Mutations in a minibinder against a TrmH family RNA methyltransferase

The target was a TrmH family RNA methyltransferase from Bacillota: MPDKITSVSNPRIRRLVELRKKAKLRRETGLFVIEGGRLCSDTPEEFISEVYVTEEWMKNAPEKETAGFRNRPYTVVTEEVMAKAADTATPQGILCAARMPSYSFEEMIKKKNPLLLVLEDLQDPGNLGTIFRTAEAAGAAGILMSRATVDLFNPKVVRATMSAVFRMPFVVRDDLCADLAVLRRAGIRSYAAHLGGKRAYDEVPLTSGCALLIGNEGNGLSEKLTEAADEKIIIPMKGGAESLNAAMAAGILLFEAARQRRHA

The starting design was an 84-residue minibinder: NKLLELVEKLHREMLEVDEKVDAFMDSVQSILENYDFSGGNDKEIEKELEKIFVQALDIDDEINKILEDLEYIIRQIRISLRNQ

Here is the predicted structure of the unmutated complex.
Amino acid sequence: MPDKITSVSNPRIRRLVELRKKAKLRRETGLFVIEGGRLCSDTPEEFISEVYVTEEWMKNAPEKETAGFRNRPYTVVTEEVMAKAADTATPQGILCAARMPSYSFEEMIKKKNPLLLVLEDLQDPGNLGTIFRTAEAAGAAGILMSRATVDLFNPKVVRATMSAVFRMPFVVRDDLCADLAVLRRAGIRSYAAHLGGKRAYDEVPLTSGCALLIGNEGNGLSEKLTEAADEKIIIPMKGGAESLNAAMAAGILLFEAARQRRHA
Amino acid sequence: NKLLELVEKLHREMLEVDEKVDAFMDSVQSILENYDFSGGNDKEIEKELEKIFVQALDIDDEINKILEDLEYIIRQIRISLRNQ
């Protein structure tokens, strides 16, 4: 019979709540919280540490979401416990503690003609999650993120990635300018979207190893990082719009690279 | 930067508050786990301690929302300074 937890004060439940709330604890333990049937069922088994369900969810959820959990250990919690442990206001009835995936910058850049995305100080959880899904869909080899970028393992960001965090390689970096120099030496050309660009994004070659730079939602790319890029490019725009949403800009650039690579 | 230092101080002060609430919750949790509530009026006392734990957890949740807001502000200040 699976364990059952009926008290919010149970130490295991308190740990889940703290993992949800505290980025420092997530970093120290290498654990984070995944919420929801789709996200939990899409998570590779090797990353799942603990599974917590309500009786209602295990009984009533779609077979495709419950099947993977019937023959592994799980802990049953009451609806009251789930409501306190979950990040969402109306939880579906499943939470997992999961191990953070770890990826190598060196392995990422050694791939043949890698398509890389470089994110400087991105702050919006929705944008980051959408970018991860989009990068995976476009066939990117990996994502470099500045340290000031919003925490990927924040529950809102994790949900927005729709499990892409386990499939799209990423690294958090302390000095993106230094990283661009490393990319250059590895034959990977970097492009910064900037009004001073002379060529449009669809006028530059993106079939060889390349890195596409996306900046902060409010401030764009720093001047220092923009100057460190190999080339400034523009996304031609009409009307009075001052800038595109960061995820939209990433999508445009990523899928132009994908388009070129399909025709190469 | 003077503003960054001031907000970092606020963040440290709120972390200290969080630590004290966490310690209080540890104490309540230890009682709930280790004391034998089977005698007399002790079952009712156990329920009241559970209520206190839940109240402390809700307080801790609000403290962490404040910590997140302070961390966001600190990041915005640091991002602004990089453009100077």

All structures and binding outcomes described here were computed rather than measured.

Judged against the starting design, the binder mutations F53N/D61Q conferred greatly diminished predicted binding. Both lay in the second helix, where F53 had rested against target V8 and S9, and D61 had formed salt bridges with target R20 and K21. The mutant could not be placed reliably on the target. Losing the aromatic ring, the negative charge or both could have been responsible, and the starting design remained the parent sequence.

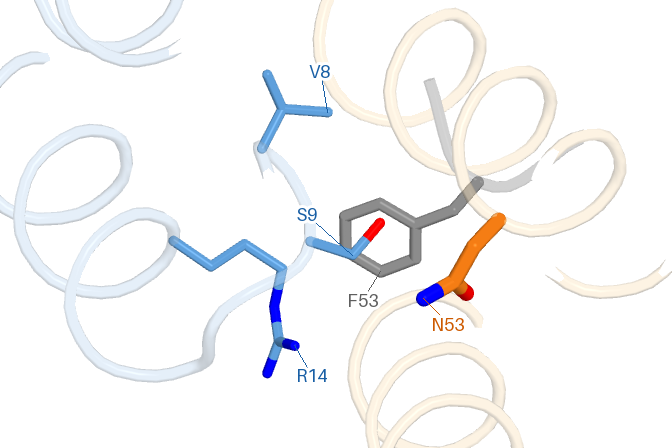
F53N is shown with target V8, S9 and R14, with the old side chain in gray, the new one in orange and the target's residues in blue. Throughout, dashed lines are the polar contacts of just the one model drawn; the discussion ignores those that don't recur across predictions.

Introducing V17L/Q76M was predicted to raise binding. Binder position 17, in the first helix, made no lasting contact with the target as either valine or leucine. In the second helix, Q76 had only grazed target Q123, and methionine found no steady partner. The contacts did not explain the gain, and neither mutation could be credited alone. Both were carried into the parent sequence.

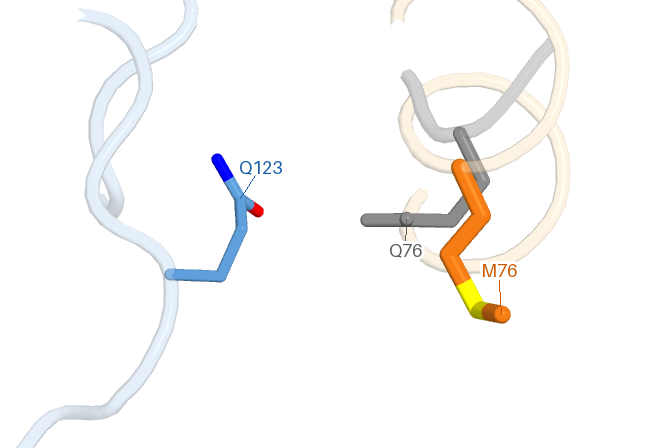
Q76M is shown with target Q123.

Our calculations indicated that D22E was roughly neutral toward complex formation. At this first-helix position, aspartate and glutamate each made a backbone hydrogen bond to target R14 and a salt bridge with target K22, while lying near the negative charge of target E18. The longer acid apparently preserved the same balance of attraction and repulsion. The parent sequence kept D22.

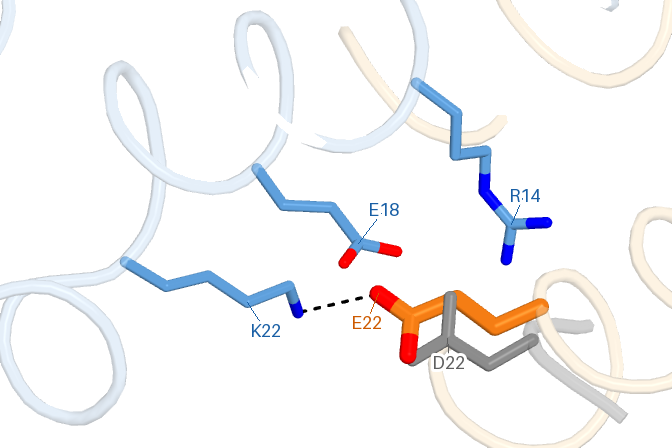
D22E is shown with target R14, E18 and K22.

Compared with the parent sequence, D58W/I79H gave much weaker modelled binding. In the second helix, D58 had paired with target K84, and I79 had nestled against the target loop residues D121, Q123, N216 and N219. The mutant had no dependable bound structure and was set aside. A bulky ring in place of an acid, or a polar ring in place of an aliphatic group, could each have done the damage.

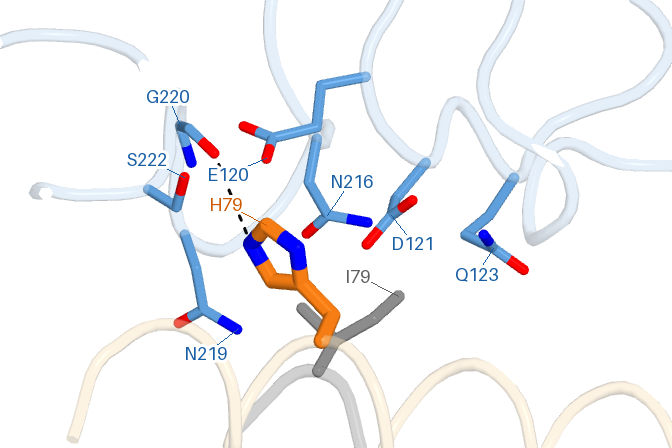
I79H is shown among target residues including D121, Q123, N216 and N219.

Introducing F53K was predicted to lower binding sharply. The binder's phenylalanine had lain against target S9, and with lysine no convincing complex emerged. This single mutation showed that position 53 mattered in its own right. A flexible, charged chain was probably a poor substitute for a flat nonpolar surface against the target loop, and F53 was retained.

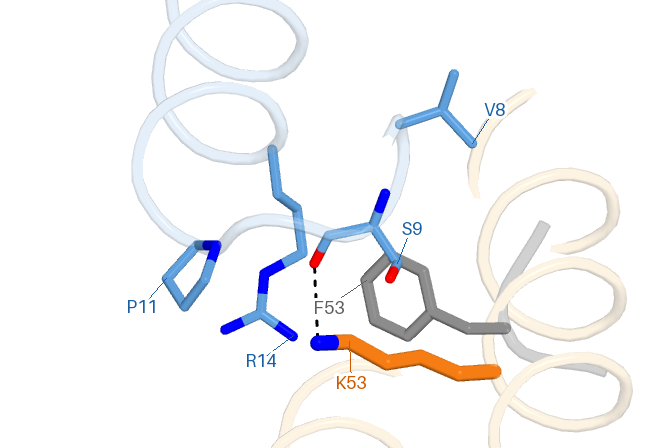
F53K is shown with target V8, S9, P11 and R14.

In the calculations, V54S had little effect on complex formation. V54, in the second helix, had only brushed target V8 and K84. Serine formed a hydrogen bond to that lysine, and binder L57 came to rest on target V8. A surface hydrogen bond competes with water, which may explain why the new contacts brought no clear benefit. The mutation was not kept.

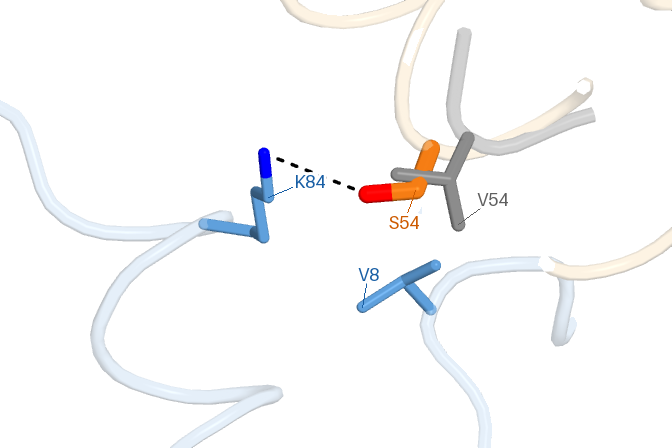
V54S is shown with target V8 and K84.

Relative to the parent sequence, I79D conferred diminished predicted binding. Isoleucine had fitted against target D121, Q123, N216 and N219. Aspartate made a hydrogen bond to target N216 but brought its negative charge close to target D121. Repulsion and lost packing probably outweighed the new bond, so a polar patch on the target did not necessarily call for a polar partner. I79 stayed.

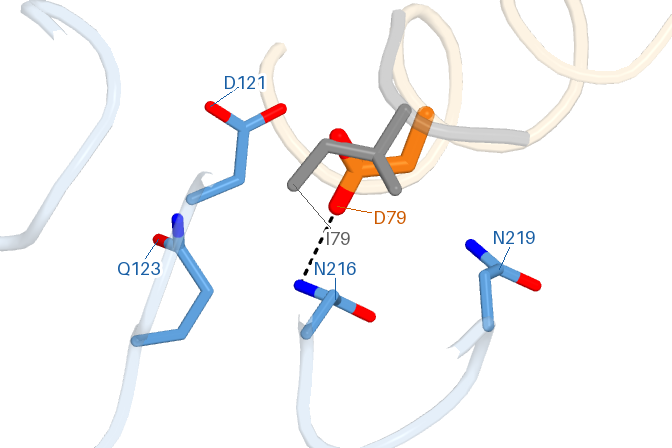
I79D is shown with target D121, Q123, N216 and N219.

Introducing E33Q raised the computed binding. This first-helix residue leaned on target P11 both before and after the mutation, so the contacts offered no direct explanation. Glutamine has nearly the shape of glutamate without the charge, and a neutral group may have been easier to hold against the nonpolar proline ring. E33Q joined the parent sequence.

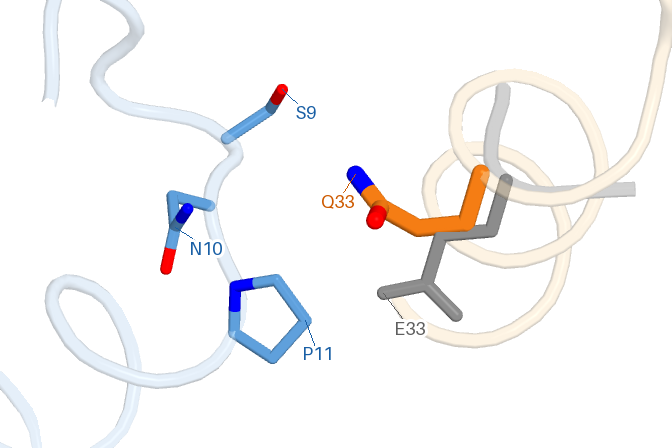
E33Q is shown with target S9, N10 and P11.

Our calculations indicated that L57W strongly disfavored complex formation. L57, in the second helix, had sat against target V17, whereas tryptophan spread across target V8, I13, R14, V17 and K84. Binder D61 also gained a salt bridge with target K84. However, binder E50 lost its hydrogen bond to target S7, and target K21 lost both its salt bridge with binder D60 and its packing with binder N64. The large ring seemed to win its own contacts by disturbing others along the helix, and L57 was kept.

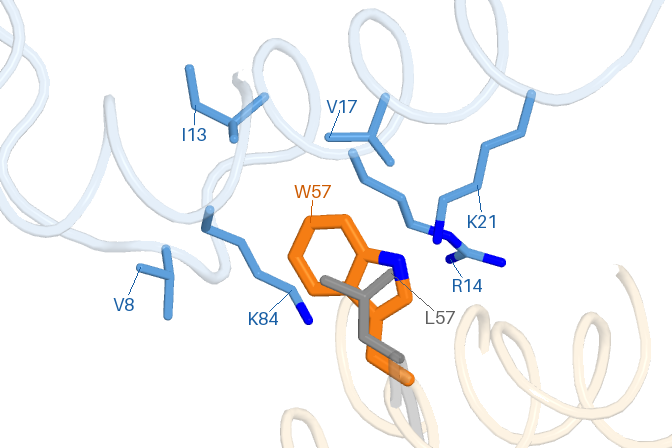
L57W is shown with target V8, I13, R14, V17, K21 and K84.

Judged against the parent sequence, E50L/D61W greatly diminished predicted binding. In the second helix, E50 had made hydrogen bonds to target S7 and S9, while D61 had lain against target K21 and paired with its charge. Leucine could not supply those hydrogen bonds, nor tryptophan the salt bridge. The mutant had no reliable binding mode and was dropped, with each mutation's share of the loss unresolved.

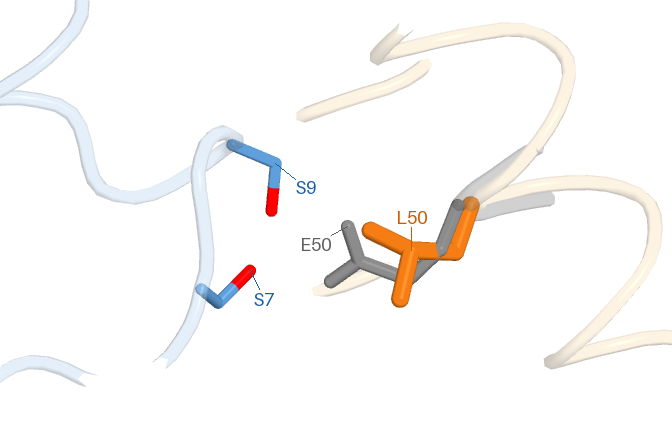
E50L is shown with target S7 and S9, with the mutant laid onto the pose of the parent sequence.

Introducing F53Q was predicted to lower binding severely. In this parent sequence the ring had contacted target S9 and R14, and the glutamine mutant could not be positioned with any certainty. Since a neutral amide fared poorly, as lysine had, the likelier common cause was loss of the large hydrophobic ring rather than added charge. F53 again stayed.

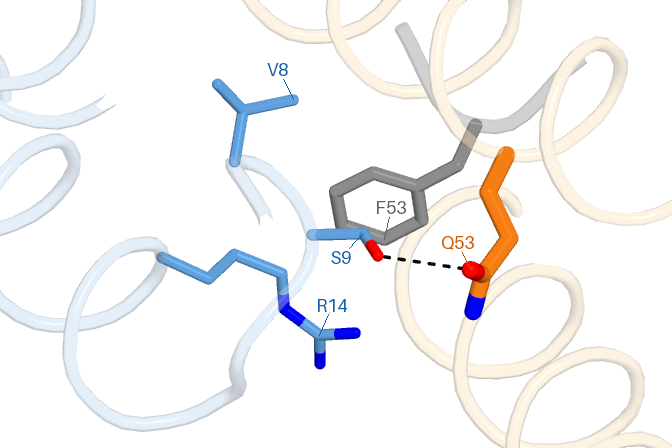
F53Q is shown with target V8, S9 and R14.

By our calculations, I79W heavily disfavored complex formation. Tryptophan still touched target D121, N216 and N219, but left Q123 and extended over target G220, L221 and S222. Meanwhile binder R82, in the loop after the second helix, lost its hydrogen bond to the backbone of target G220 and its packing against target S222. The larger side chain appeared to crowd out a useful neighbor, and it was not adopted.

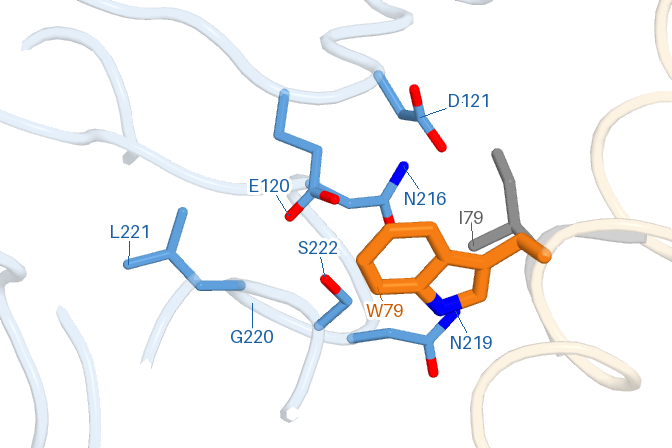
I79W is shown among target residues including D121, N216, N219, G220, L221 and S222.

Compared with the parent sequence, D22M conferred improved predicted binding. Aspartate had been attracted to target K22 while sitting close to the like charge of target E18. Methionine packed against both and kept the backbone hydrogen bond to target R14, and binder N64 gained a hydrogen bond to target K22. Long charged side chains also offer nonpolar carbon surface, and using it without repulsion was probably worth more than the salt bridge. D22M entered the parent sequence.

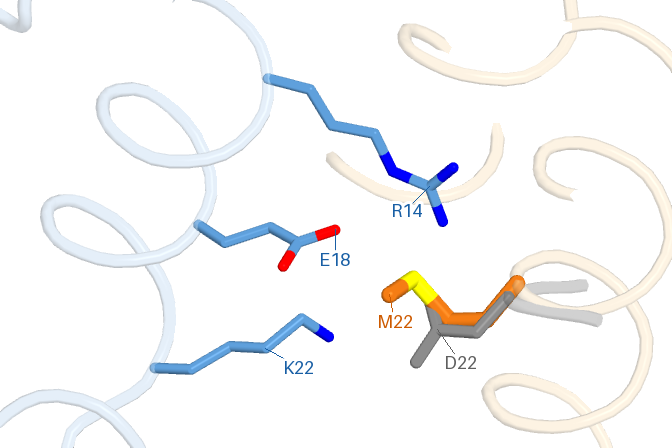
D22M is shown with target R14, E18 and K22.

Introducing N83R left modelled binding essentially intact. N83, in the binder's terminal loop, had scarcely reached target E223. Arginine formed salt bridges with target E120 and D121, lay against target N219 and S222, and hydrogen bonded to the backbone of target G220. The cost of ordering a long side chain near a chain end may have cancelled these gains. The parent sequence kept N83.

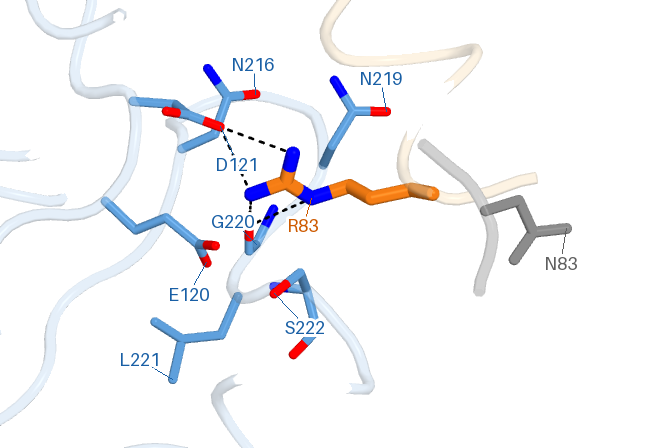
N83R is shown among target residues including E120, D121, N219, G220 and S222.

Our calculations indicated that M22E/G40A disfavored complex formation. Glutamate restored the salt bridge with target K22, but also placed negative charge near target E18 again, and binder D60 lost its own salt bridge with target K22. Binder position 40, in a loop, had no persistent target contact as glycine or alanine. The earlier results at position 22 made loss of methionine a plausible cause, although an effect of G40A on the loop could not be excluded. Neither mutation was kept.

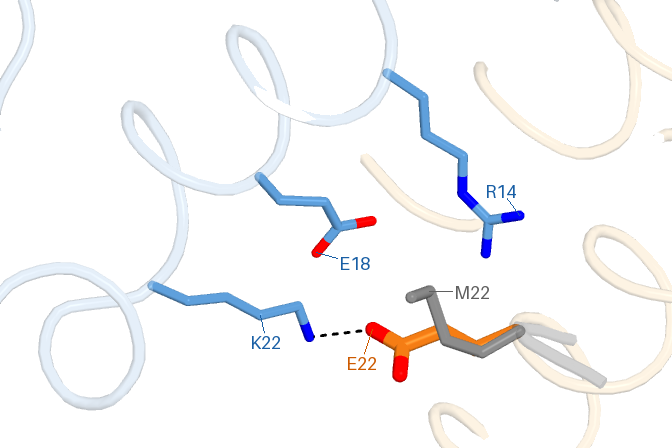
M22E is shown with target R14, E18 and K22.

Relative to the parent sequence, V54K/D61E gave far weaker computed binding. V54 had rested on target V8, while D61 had paired with target R20 and lain against target K21. No trustworthy complex was obtained. Lysine put a charge where a small hydrophobic group had served, and glutamate kept its charge but altered its reach. Either might have spoiled the fit, and the mutant was discarded.

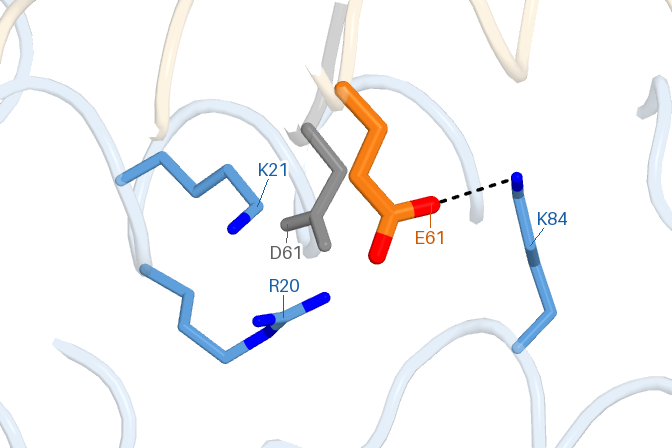
D61E is shown with target R20, K21 and K84.

Introducing D18Q/I79V was predicted to lower binding greatly. In the first helix, the salt bridge from D18 to target K22 gave way to a glancing contact. The shorter valine still met target D121 and N219 but no longer Q123 or N216, and binder N64 lost its hydrogen bond to target K22. Both charge pairing and packing had eroded, so neither mutation could be blamed alone. The parent sequence was unchanged.

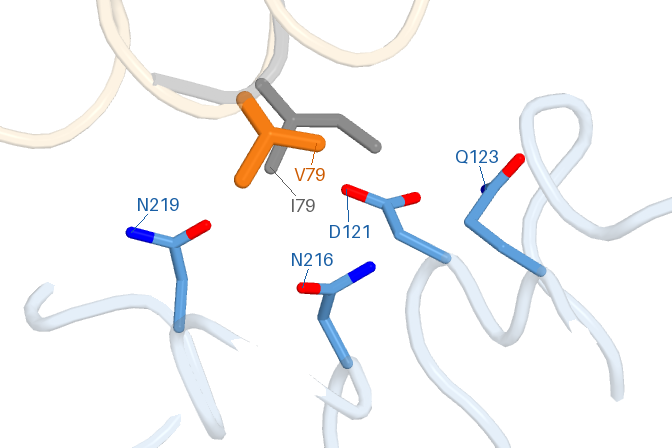
I79V is shown with target D121, Q123, N216 and N219.

The best design of the series carried V17L/D22M/E33Q/Q76M, had a confidently modelled interface and was predicted to bind far better than the starting design: NKLLELVEKLHREMLELDEKVMAFMDSVQSILQNYDFSGGNDKEIEKELEKIFVQALDIDDEINKILEDLEYIIRMIRISLRNQ

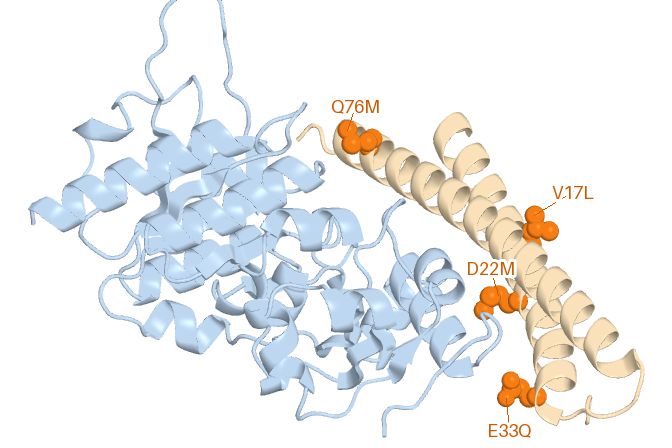
The whole final complex is shown with the target in pale blue, the binder in pale orange and the side chains that differ from the start as orange spheres.

Overall, the predictions favored a binder that met the target's basic residues with acids: D18 with target K22, D26 with target R14, D58 with target K84, D60 with target K21 and K22, and D61 with target R20. Mutations at binder positions 18, 58 and 61 always accompanied large predicted losses, though none was tested alone. Uncharged side chains were preferred at binder position 22, where methionine lay against target E18 and K22, and at position 33, where glutamine met target P11. Binder L17 and M76 were favored as a pair, without steady target contacts.

Along the target's S7 to R14 stretch, the favored design used the aromatic ring of F53, packing from M25 and V54, and hydrogen bonds from Q29 and E50. At the target loops around D121 and N216, it used a medium-sized aliphatic residue, I79, flanked by R75 bonding to target Q123 and R82 pairing with target D121. The predictions argued against polar replacements for binder F53, tryptophan at positions 57 or 79, and acids beside target E18 or D121, and they did not reward extra contacts for their own sake.